Shaping a nanobody against mouse Ttpal

The nanobody covers a surface of mouse alpha-tocopherol transfer protein-like (Ttpal) where helices, loops and strands meet. The site is rich in lysine and arginine, with a few acidic and hydrophobic residues among them. All structures and binding effects here are computed rather than measured, and may be mistaken.

Target sequence: MSEESDSLRTSPSVASLSENELPLPPPDPPGYVCSLTEDLVTKAREELQEKPEWRLRDVQALRDMVRKEYPYLSTSLDDAFLLRFLRARKFDYDRALQLLVNYHGCRRSWPEVFSNLRPSALKDVLNSGFLTVLPHTDPRGCHVLCIRPDRWIPSNYPITENIRAVYLTLEKLIQSEETQVNGIVILADYKGVSLSKASHFGPFIAKKVIGILQDGFPIRIKAVHIVNEPRIFKGIFAIIKPFLKEKIANRFFLHGSDLNSLHTNLPRNILPKEYGGTAGELDTASWNAVLLASEEDFVKEFCQPMPACDNLLGQPLLPEGLISDAQCDDSMRAMKSQLYSCY

Starting nanobody: QVQLQESGGGLVQPGGSLRLSCAASGFTFSSYEMSWVRQAPGEGREWVSSISSSGSTIYYADSVKGRFTIARDNVKNTLYLLMDSLKSDDTAVYYCAKGYDEESYYGMDVWGQGTQVTVSS

Backbone model:
């Protein structure tokens, strides 16, 4: 007996005046239609504090905060877009706002990664097989993002192209409401990674990538599974560990060559045979096709000229009496400083 | 000290039923996802089922869907696995495992000693 189906009868006494006196909520606006299954609605309520009866109110609250505190920020204010940030921060308005501001700030501060971010610009990475999404979700509904550094030949393209492919993939994945609620899992195969190749991912790049994933991108990473890591990996991990929040660091699972350890977390029936699974050969072409089919959407969203508000935030020549440093409160100054630290 | 103690294993004929229990202590049981994992002789560990801290979200491996039922009692700090329609392939040591933190995710940081389930005629 599911508590949802029985809960039609969980009226706290049916006579609760506040519950019984409220009119039926208005229908969702035409631009947003919730696609979550009943099970996912329950999961979102329990894990993310998402209450369907208050969802549009919460989105409107975030929209109002953006308009009030960041009136010059060029951002979508669509319900579906803002909802990603609320979900990634468990409907904490202040943290969702900070995540939204950081999302845009990081994109502006790292043009090597975020400029012209579209599938057709990344064919070298896509064809190398460095990155894919496995065709089956795990038992919790998480997509498995598979990363294979051994497939990258540094003389063929710079490491920033690998980073671009990761963020392109994350942008595609977060369009799914199921993924917004469930999150993703990363499977990183470090077979054959030398200290020389690893040195391309030094502390500066590691800080930027990890900082964006933790504080500048509206996605929930549930676990990072490392397999086939070489003996030097402890040193590599020590370089990135200071940039990880403690809870995130505890979600890194190093399996070595022990695929049995991996299989307690990722069942064999969703894994390709390369990782001891029964789901056939590793397939990179299907995900590449999914990305390439989305080319026009990416061009429309991510390949437009930089918005004018970026200039206003960084303009030293703002006229006296408009918006000056003396008129910013300490919270606004701290947010602006954090935004610029992505540089 | 986090401790998990499984019980309820035994010998059963094909088609039979068993109920496994896992008594938990040393942590706030109601705040963690819990899982069952099994290991057949000479084989790797196989994830069986997981249940969220509240009990509202439940997952099963394809090999046991429709035959096994996971449940938890957050008052008694006990995890259960109700196994029906048992097959010889279900013969294994069954382990109870605690999730890594309060959020629902993969990762198991504490394991019990295991309880043997043997399905044979």
């Amino acid at each position: 007996m599911s508590e949802e189906s029985d809960s039609l009868r969980t009226s706290p006494s049916v006579a609760s005046l506040s519950e019984n006196e409220l009119p039926l909520p208005p229908p969702d606006p035409p631009g947003y239609v919730c696609s979550l299954t009943e099970d996912l609605v329950t999961k979102a309520r329990e894990e993310l504090q998402e209450k369907p009866e208050w969802r549009l109110r919460d989105v409107q609250a975030l929209r109002d905060m953006v308009r009030k505190e960041y009136p010059y920020l060029s951002t979508s204010l669509d319900d579906a877009f803002l909802l990603r940030f609320l979900r990634a921060r468990k409907f904490d308005y202040d943290r969702a706002l900070q995540l939204l501001v950081n999302y845009h700030g990081c994109r502006r501060s790292w043009p090597e990664v975020f400029s012209n971010l579209r599938p057709s610009a990344l064919k070298d990475v896509l064809n190398s097989g460095f990155l894919t999404v496995l065709p089956h979700t795990d038992p919790r509904g998480c997509h498995v993002l598979c990363i294979r550094p051994d497939r990258w030949i540094p003389s063929n393209y710079p490491i920033t192209e690998n980073i671009r492919a990761v963020y392109l993939t994350l942008e595609k994945l977060i369009q799914s409401e199921e993924t917004q609620v469930n999150g993703i899992v990363i499977l990183a195969d470090y077979k054959g990674v030398s200290l020389s190749k690893a040195s391309h991912f030094g502390p500066f790049i590691a800080k930027k990538v990890i900082g964006i994933l933790q504080d500048g991108f509206p996605i929930r990473i549930k676990a990072v599974h490392i397999v086939n890591e070489p003996r030097i990996f402890k040193g590599i991990f020590a370089i990135i560990k200071p940039f990880l929040k403690e809870k995130i660091a505890n979600r890194f699972f190093l399996h070595g060559s022990d695929l049995n350890s991996l299989h307690t977390n990722l069942p064999r029936n969703i894994l390709p045979k390369e990782y001891g699974g029964t789901a056939g050969e590793l397939d990179t072409a299907s995900w590449n096709a999914v990305l390439l089919a989305s080319e026009e959407d990416f061009v429309k969203e991510f390949c437009q000229p930089m918005p004018a508000c970026d200039n206003l935030l960084g303009q030293p020549l703002l006229p006296e009496g408009l918006i000056s440093d003396a008129q910013c409160d300490d919270s606004m100054r701290a947010m602006k400083s954090q935004l610029y630290s992505c540089y | 000290q986090v401790q998990l103690q499984e019980s309820g294993g035994g010998l059963v004929q094909p088609g039979g039923s068993l109920r496994l229990s896992c008594a938990a202590s040393g942590f706030t049981f109601s705040s963690y996802e819990m899982s069952w994992v099994r290991q057949a002789p000479g084989e790797g560990r196989e994830w069986v089922s997981s249940i969220s801290s509240s009990g509202s979200t439940i997952y099963y491996a394809d090999s046991v869907k429709g035959r096994f039922t996971i449940a938890r009692d957050n008052v008694k700090n006990t995890l259960y696995l109700l196994m029906d329609s048992l097959k010889s392939d279900d013969t294994a040591v069954y382990y109870c495992a605690k999730g890594y933190d309060e959020e629902s995710y993969y990762g198991m940081d504490v394991w019990g000693q295991g309880t043997q389930v043997t399905v044979s005629s």

Numbering runs sequentially along each chain, not by an antibody scheme. Each step mutates the reference, the best design so far, and is compared with it. Mutations are always in the binder.

Q: What does K98R+E103S+S104D do in CDR3?

A: It is predicted to be highly deleterious. In the reference, E103 forms salt bridges with target K90 and R251, and S104 hydrogen-bonds to target E47. Removing one carboxylate and placing another near E47 plausibly hurts, though the variant cannot be placed reliably.

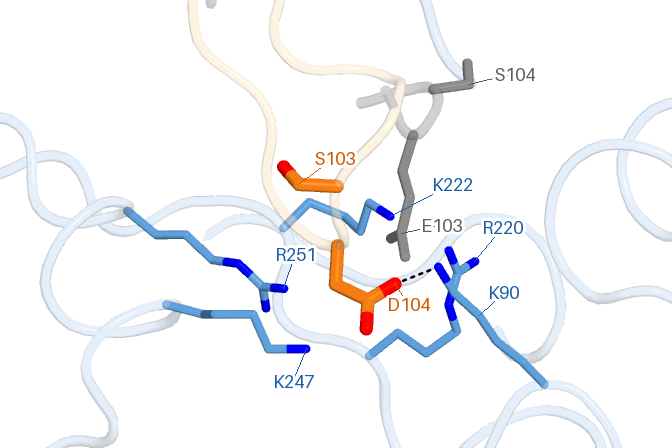
S104D and E103S near target K90, K222 and R251, with the old binder overlaid on the new pose, old side chains gray, new ones orange and target residues blue. The close-ups each come from a single predicted structure, whose polar contacts are dashed; the text counts only contacts that most of the models share.

Q: What about glutamine at 103, in K98R+E103Q+S104D?

A: This also scores far below the reference. Glutamine keeps glutamate's size but lacks the charge for salt bridges. The pose is again uncertain, and the two shared mutations could equally be responsible.

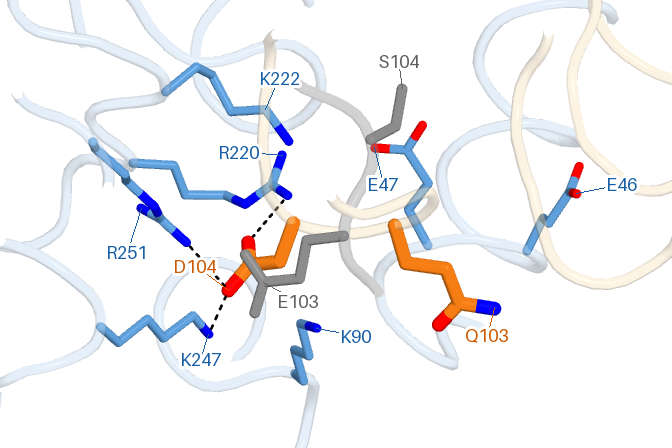
E103Q and S104D among target E47, K90, K222 and R251.

Q: How does K98R+G99V fare?

A: It ranks far worse. Neither original residue holds a steady target contact, and no dependable pose emerges. Valine may restrict a backbone shape that glycine allows at the base of CDR3.

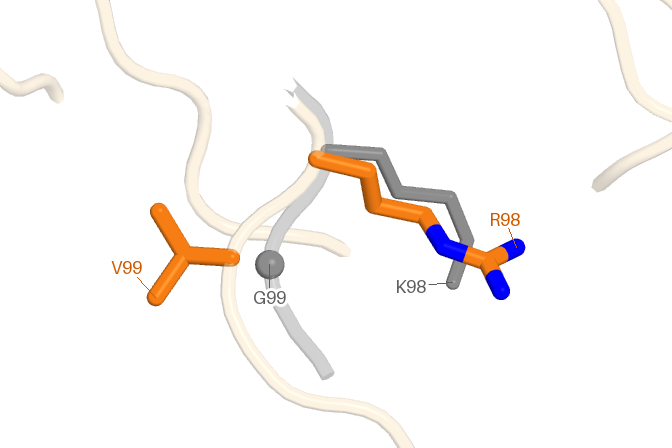
K98R and G99V, with the old binder overlaid on the new pose and no target residue close enough to draw.

Q: What follows from K98R+S104T?

A: A weaker binder is expected. S104 hydrogen-bonds to target E47 and, through its backbone, to K222, whereas T104 only grazes K222. Binder Y106 also loses target L266. R98 makes no lasting contact but could act indirectly.

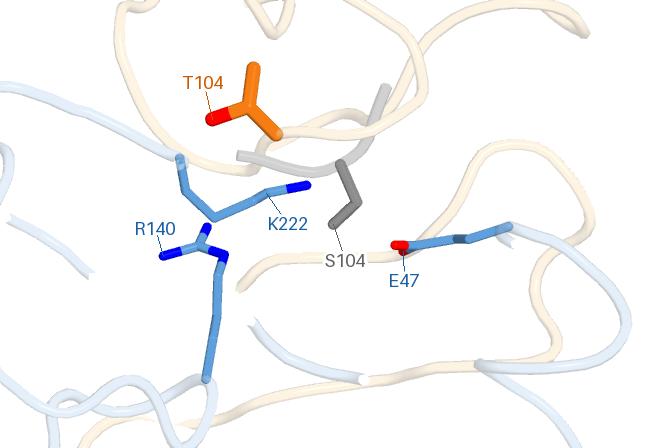
S104T beside target E47, R140 and K222.

Q: What happens with E33A+S53W, in CDR1 and CDR2?

A: The pair is predicted to be beneficial and becomes the reference. Target R140 loses its salt bridge to E33 and its hydrogen bond to S50, but gains packing from binder W47. W53 lies against target E46 and hydrogen-bonds to it, where serine had no steady contact. Binder E103 and Y105 also gain contacts with target E47. These gains may outweigh the lost bonds.

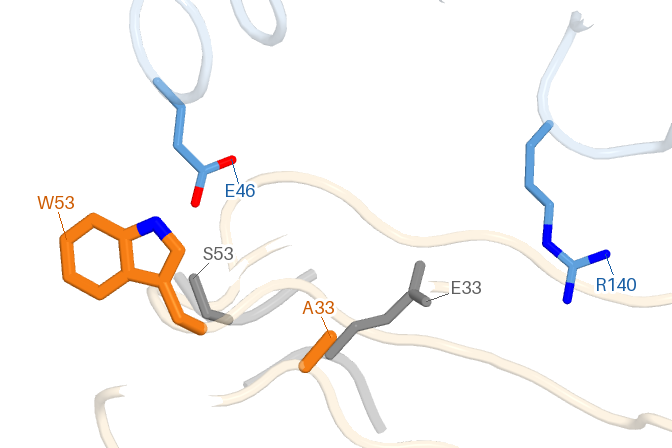
S53W and E33A with target E46 and R140.

Q: How does S50W+S56Y+Y106L+G107F compare?

A: It is predicted to be severely damaging. In the reference, Y106 hydrogen-bonds to target D138 and nestles against R140, V185, K222, A223 and N265, while the G107 backbone bonds to N265 and S56 to E46. Leucine lacks tyrosine's hydroxyl, and the new aromatics may crowd the interface, but the pose is too uncertain to tell.

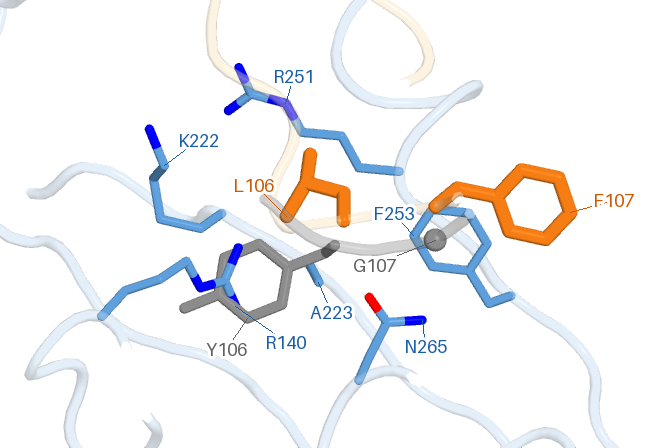
Y106L and G107F near target R140, A223 and N265, with the old binder overlaid on the new pose.

Q: What is the effect of A33S+W53S+K98R?

A: The design scores below the reference. Serine at 53 gives up tryptophan's packing and hydrogen bond with target E46, and binder D101 stops packing against target K247. Positions 33 and 98 have no steady contact either way. Any of the three mutations may contribute.

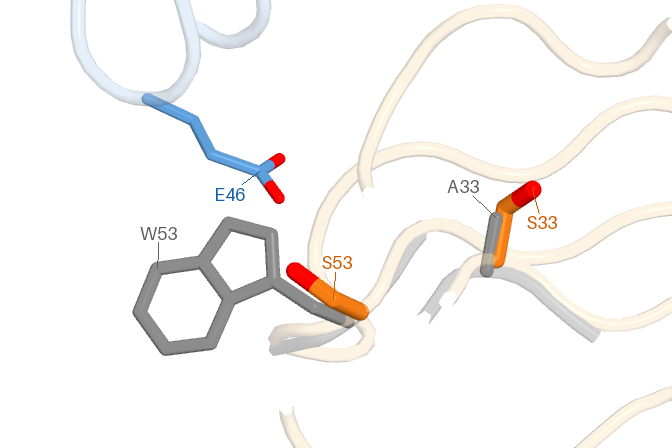
W53S and A33S with target E46.

Q: And a CDR2 carrying S50A+W53R+S56G+T57S+I58T?

A: It ranks better, and all five mutations are carried forward. R53 hydrogen-bonds to the backbone of target E46, while positions 56 and 57 trade their bonds to E46 for light contact around T42. A50 only brushes target R140, and T58 has no steady partner. Elsewhere, binder R45 packs against target T264 and Y106 regains L266. A positive charge near an acidic residue, with smaller neighbours, may let the nanobody settle better.

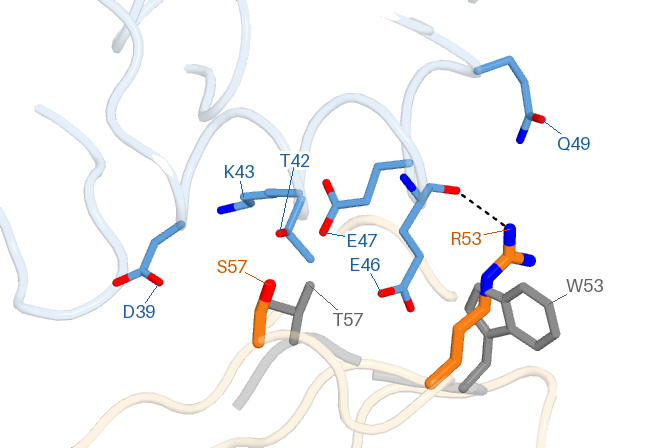
W53R and T57S facing target T42, K43 and E46.

Q: Where does S57T+S104T land?

A: It scores far below the new reference. T57, like serine, makes only glancing contacts, and T104 loses the hydrogen bond to the target K222 backbone. CDR3 appears to shift: Y100 leaves target F253 and Y105 loses its bond to E47, which new bonds to target R140 seemingly cannot offset.

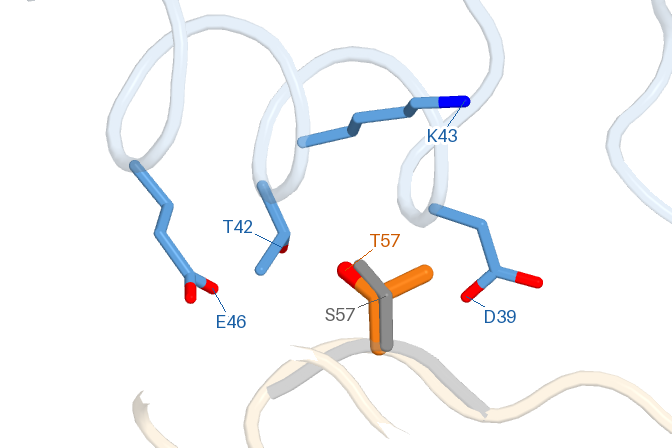
S57T near target D39, T42, K43 and E46.

Q: What does G56S+S57T+V110Y bring?

A: The combination is predicted to be deleterious. S56 regains a hydrogen bond to target E46, T57 remains peripheral, and Y110 finds no stable partner. Binder R45 and Y106 lose their packing with target T264 and L266, perhaps costing more than the bond returns.

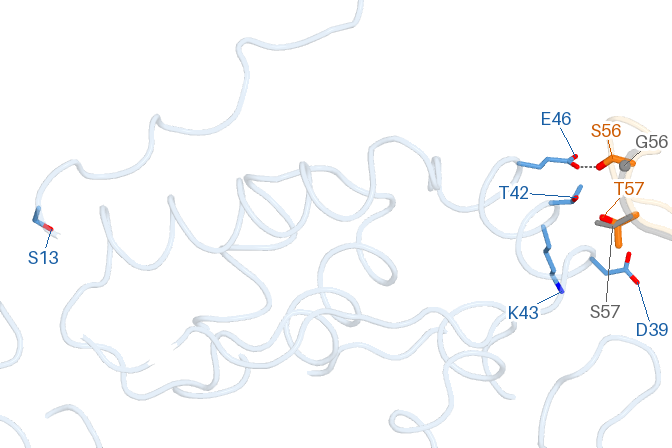
S57T and G56S beside target T42, K43 and E46.

Q: How does R53W+S104T perform?

A: It is expected to be a weaker binder. W53 packs against target E46 in place of arginine's hydrogen bond, and T104 switches from target K222 to R251. Although CDR2 gains contacts with E46, binder Y106 loses target C142 and L266, and W111 loses T264, which may explain the decline.

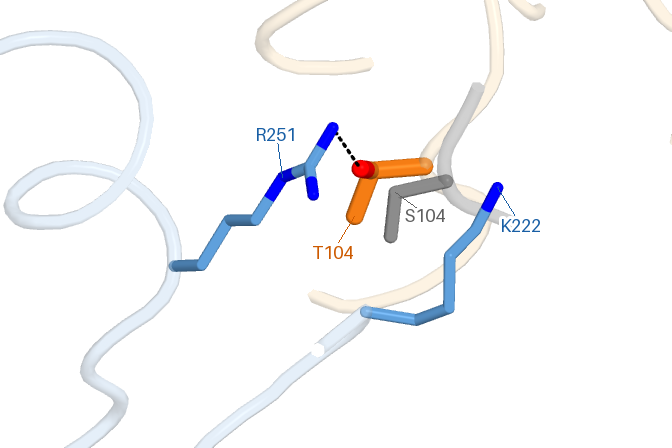
S104T with target K222 and R251.

Q: What about S35H+R53W+S104T?

A: This ranks far worse than the reference. W53 again rests on target E46, T104 only skims K222 and R251, and binder W111 loses T264. S35H alone separates this from the previous step, so histidine appears to add a penalty here. It scarcely reaches target R140, so its bulk may instead disturb CDR3.

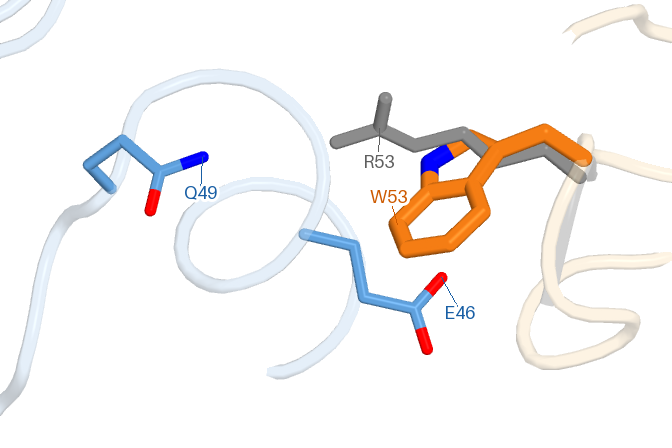
R53W near target E46 and Q49.

Q: What results from R53W+S57T?

A: It is predicted to be damaging. T57 gains a hydrogen bond to target E46, but W53 loses arginine's bond and hardly meets that residue. As in step 10, binder R45 and Y106 give up packing against target T264 and L266.

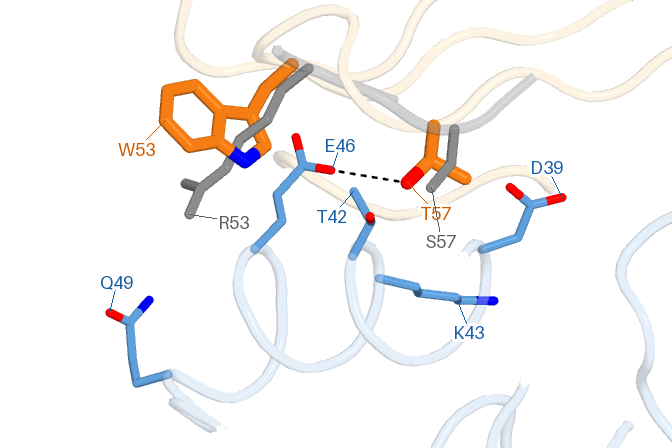
S57T and R53W alongside target T42, K43 and E46.

Q: How does A50V+R53W+S104T+M108F turn out?

A: It is predicted to be advantageous and becomes the reference. V50 packs against target R140, and F108 against T264 and N265, where alanine and methionine made only faint contact. T104 keeps the bond to the target K222 backbone and leans on R251, while W53 just grazes E46. Binder W47 gains a backbone-to-backbone hydrogen bond with target T264. Since R53W+S104T alone ranks worse, the credit goes jointly to A50V+M108F, whose nonpolar side chains probably fill gaps at the interface.

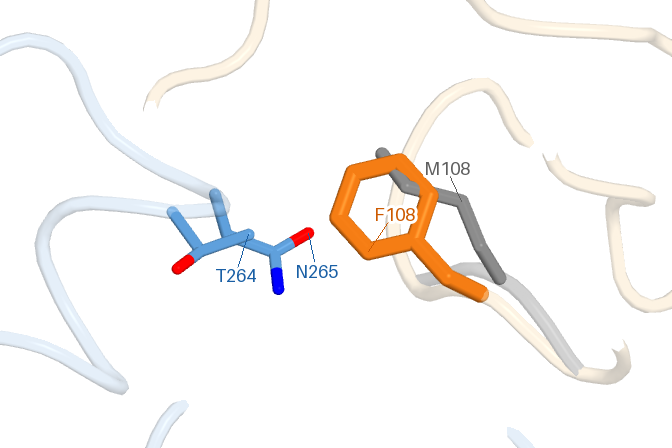
M108F beside target T264 and N265.

The best design overall ranks far better than the start and has a confidently modelled interface. It carries E33A+S50V+S53W+S56G+T57S+I58T+S104T+M108F.

Final sequence: QVQLQESGGGLVQPGGSLRLSCAASGFTFSSYAMSWVRQAPGEGREWVSVISWSGGSTYYADSVKGRFTIARDNVKNTLYLLMDSLKSDDTAVYYCAKGYDEETYYGFDVWGQGTQVTVSS

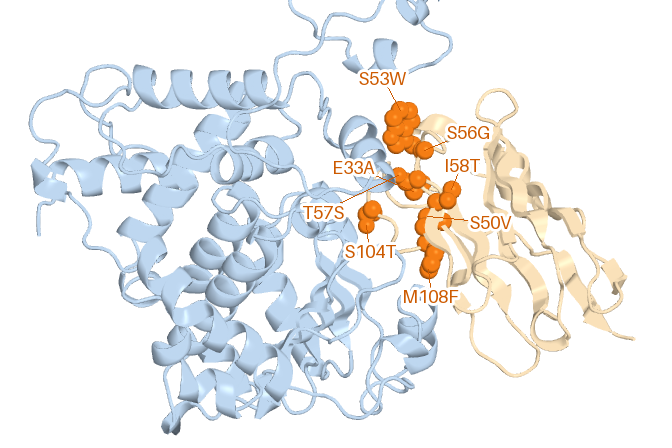
The final complex, with the target pale blue, the binder pale orange and side chains that differ from the start as orange spheres.

The predictions favor an acidic, aromatic CDR3. Binder D101, E102 and E103 meet the basic patch of target K90, R220, K247 and R251. Y100 covers target F253, Y105 bonds to E47, and Y106 combines a bond to D138 with broad packing. These roles rest on modelled contacts, as none is tested alone.

They also favor valine at 50 together with phenylalanine at 108, small residues at 56 and 57, and framework R45 and W47 held against target T264. Positions 53 and 104 depend on context, and extra hydrogen bonds to target E46 do not reliably help. The predictions argue against histidine at 35, and against combinations that neutralize E103, replace Y106, enlarge G99 or G107, or include K98R.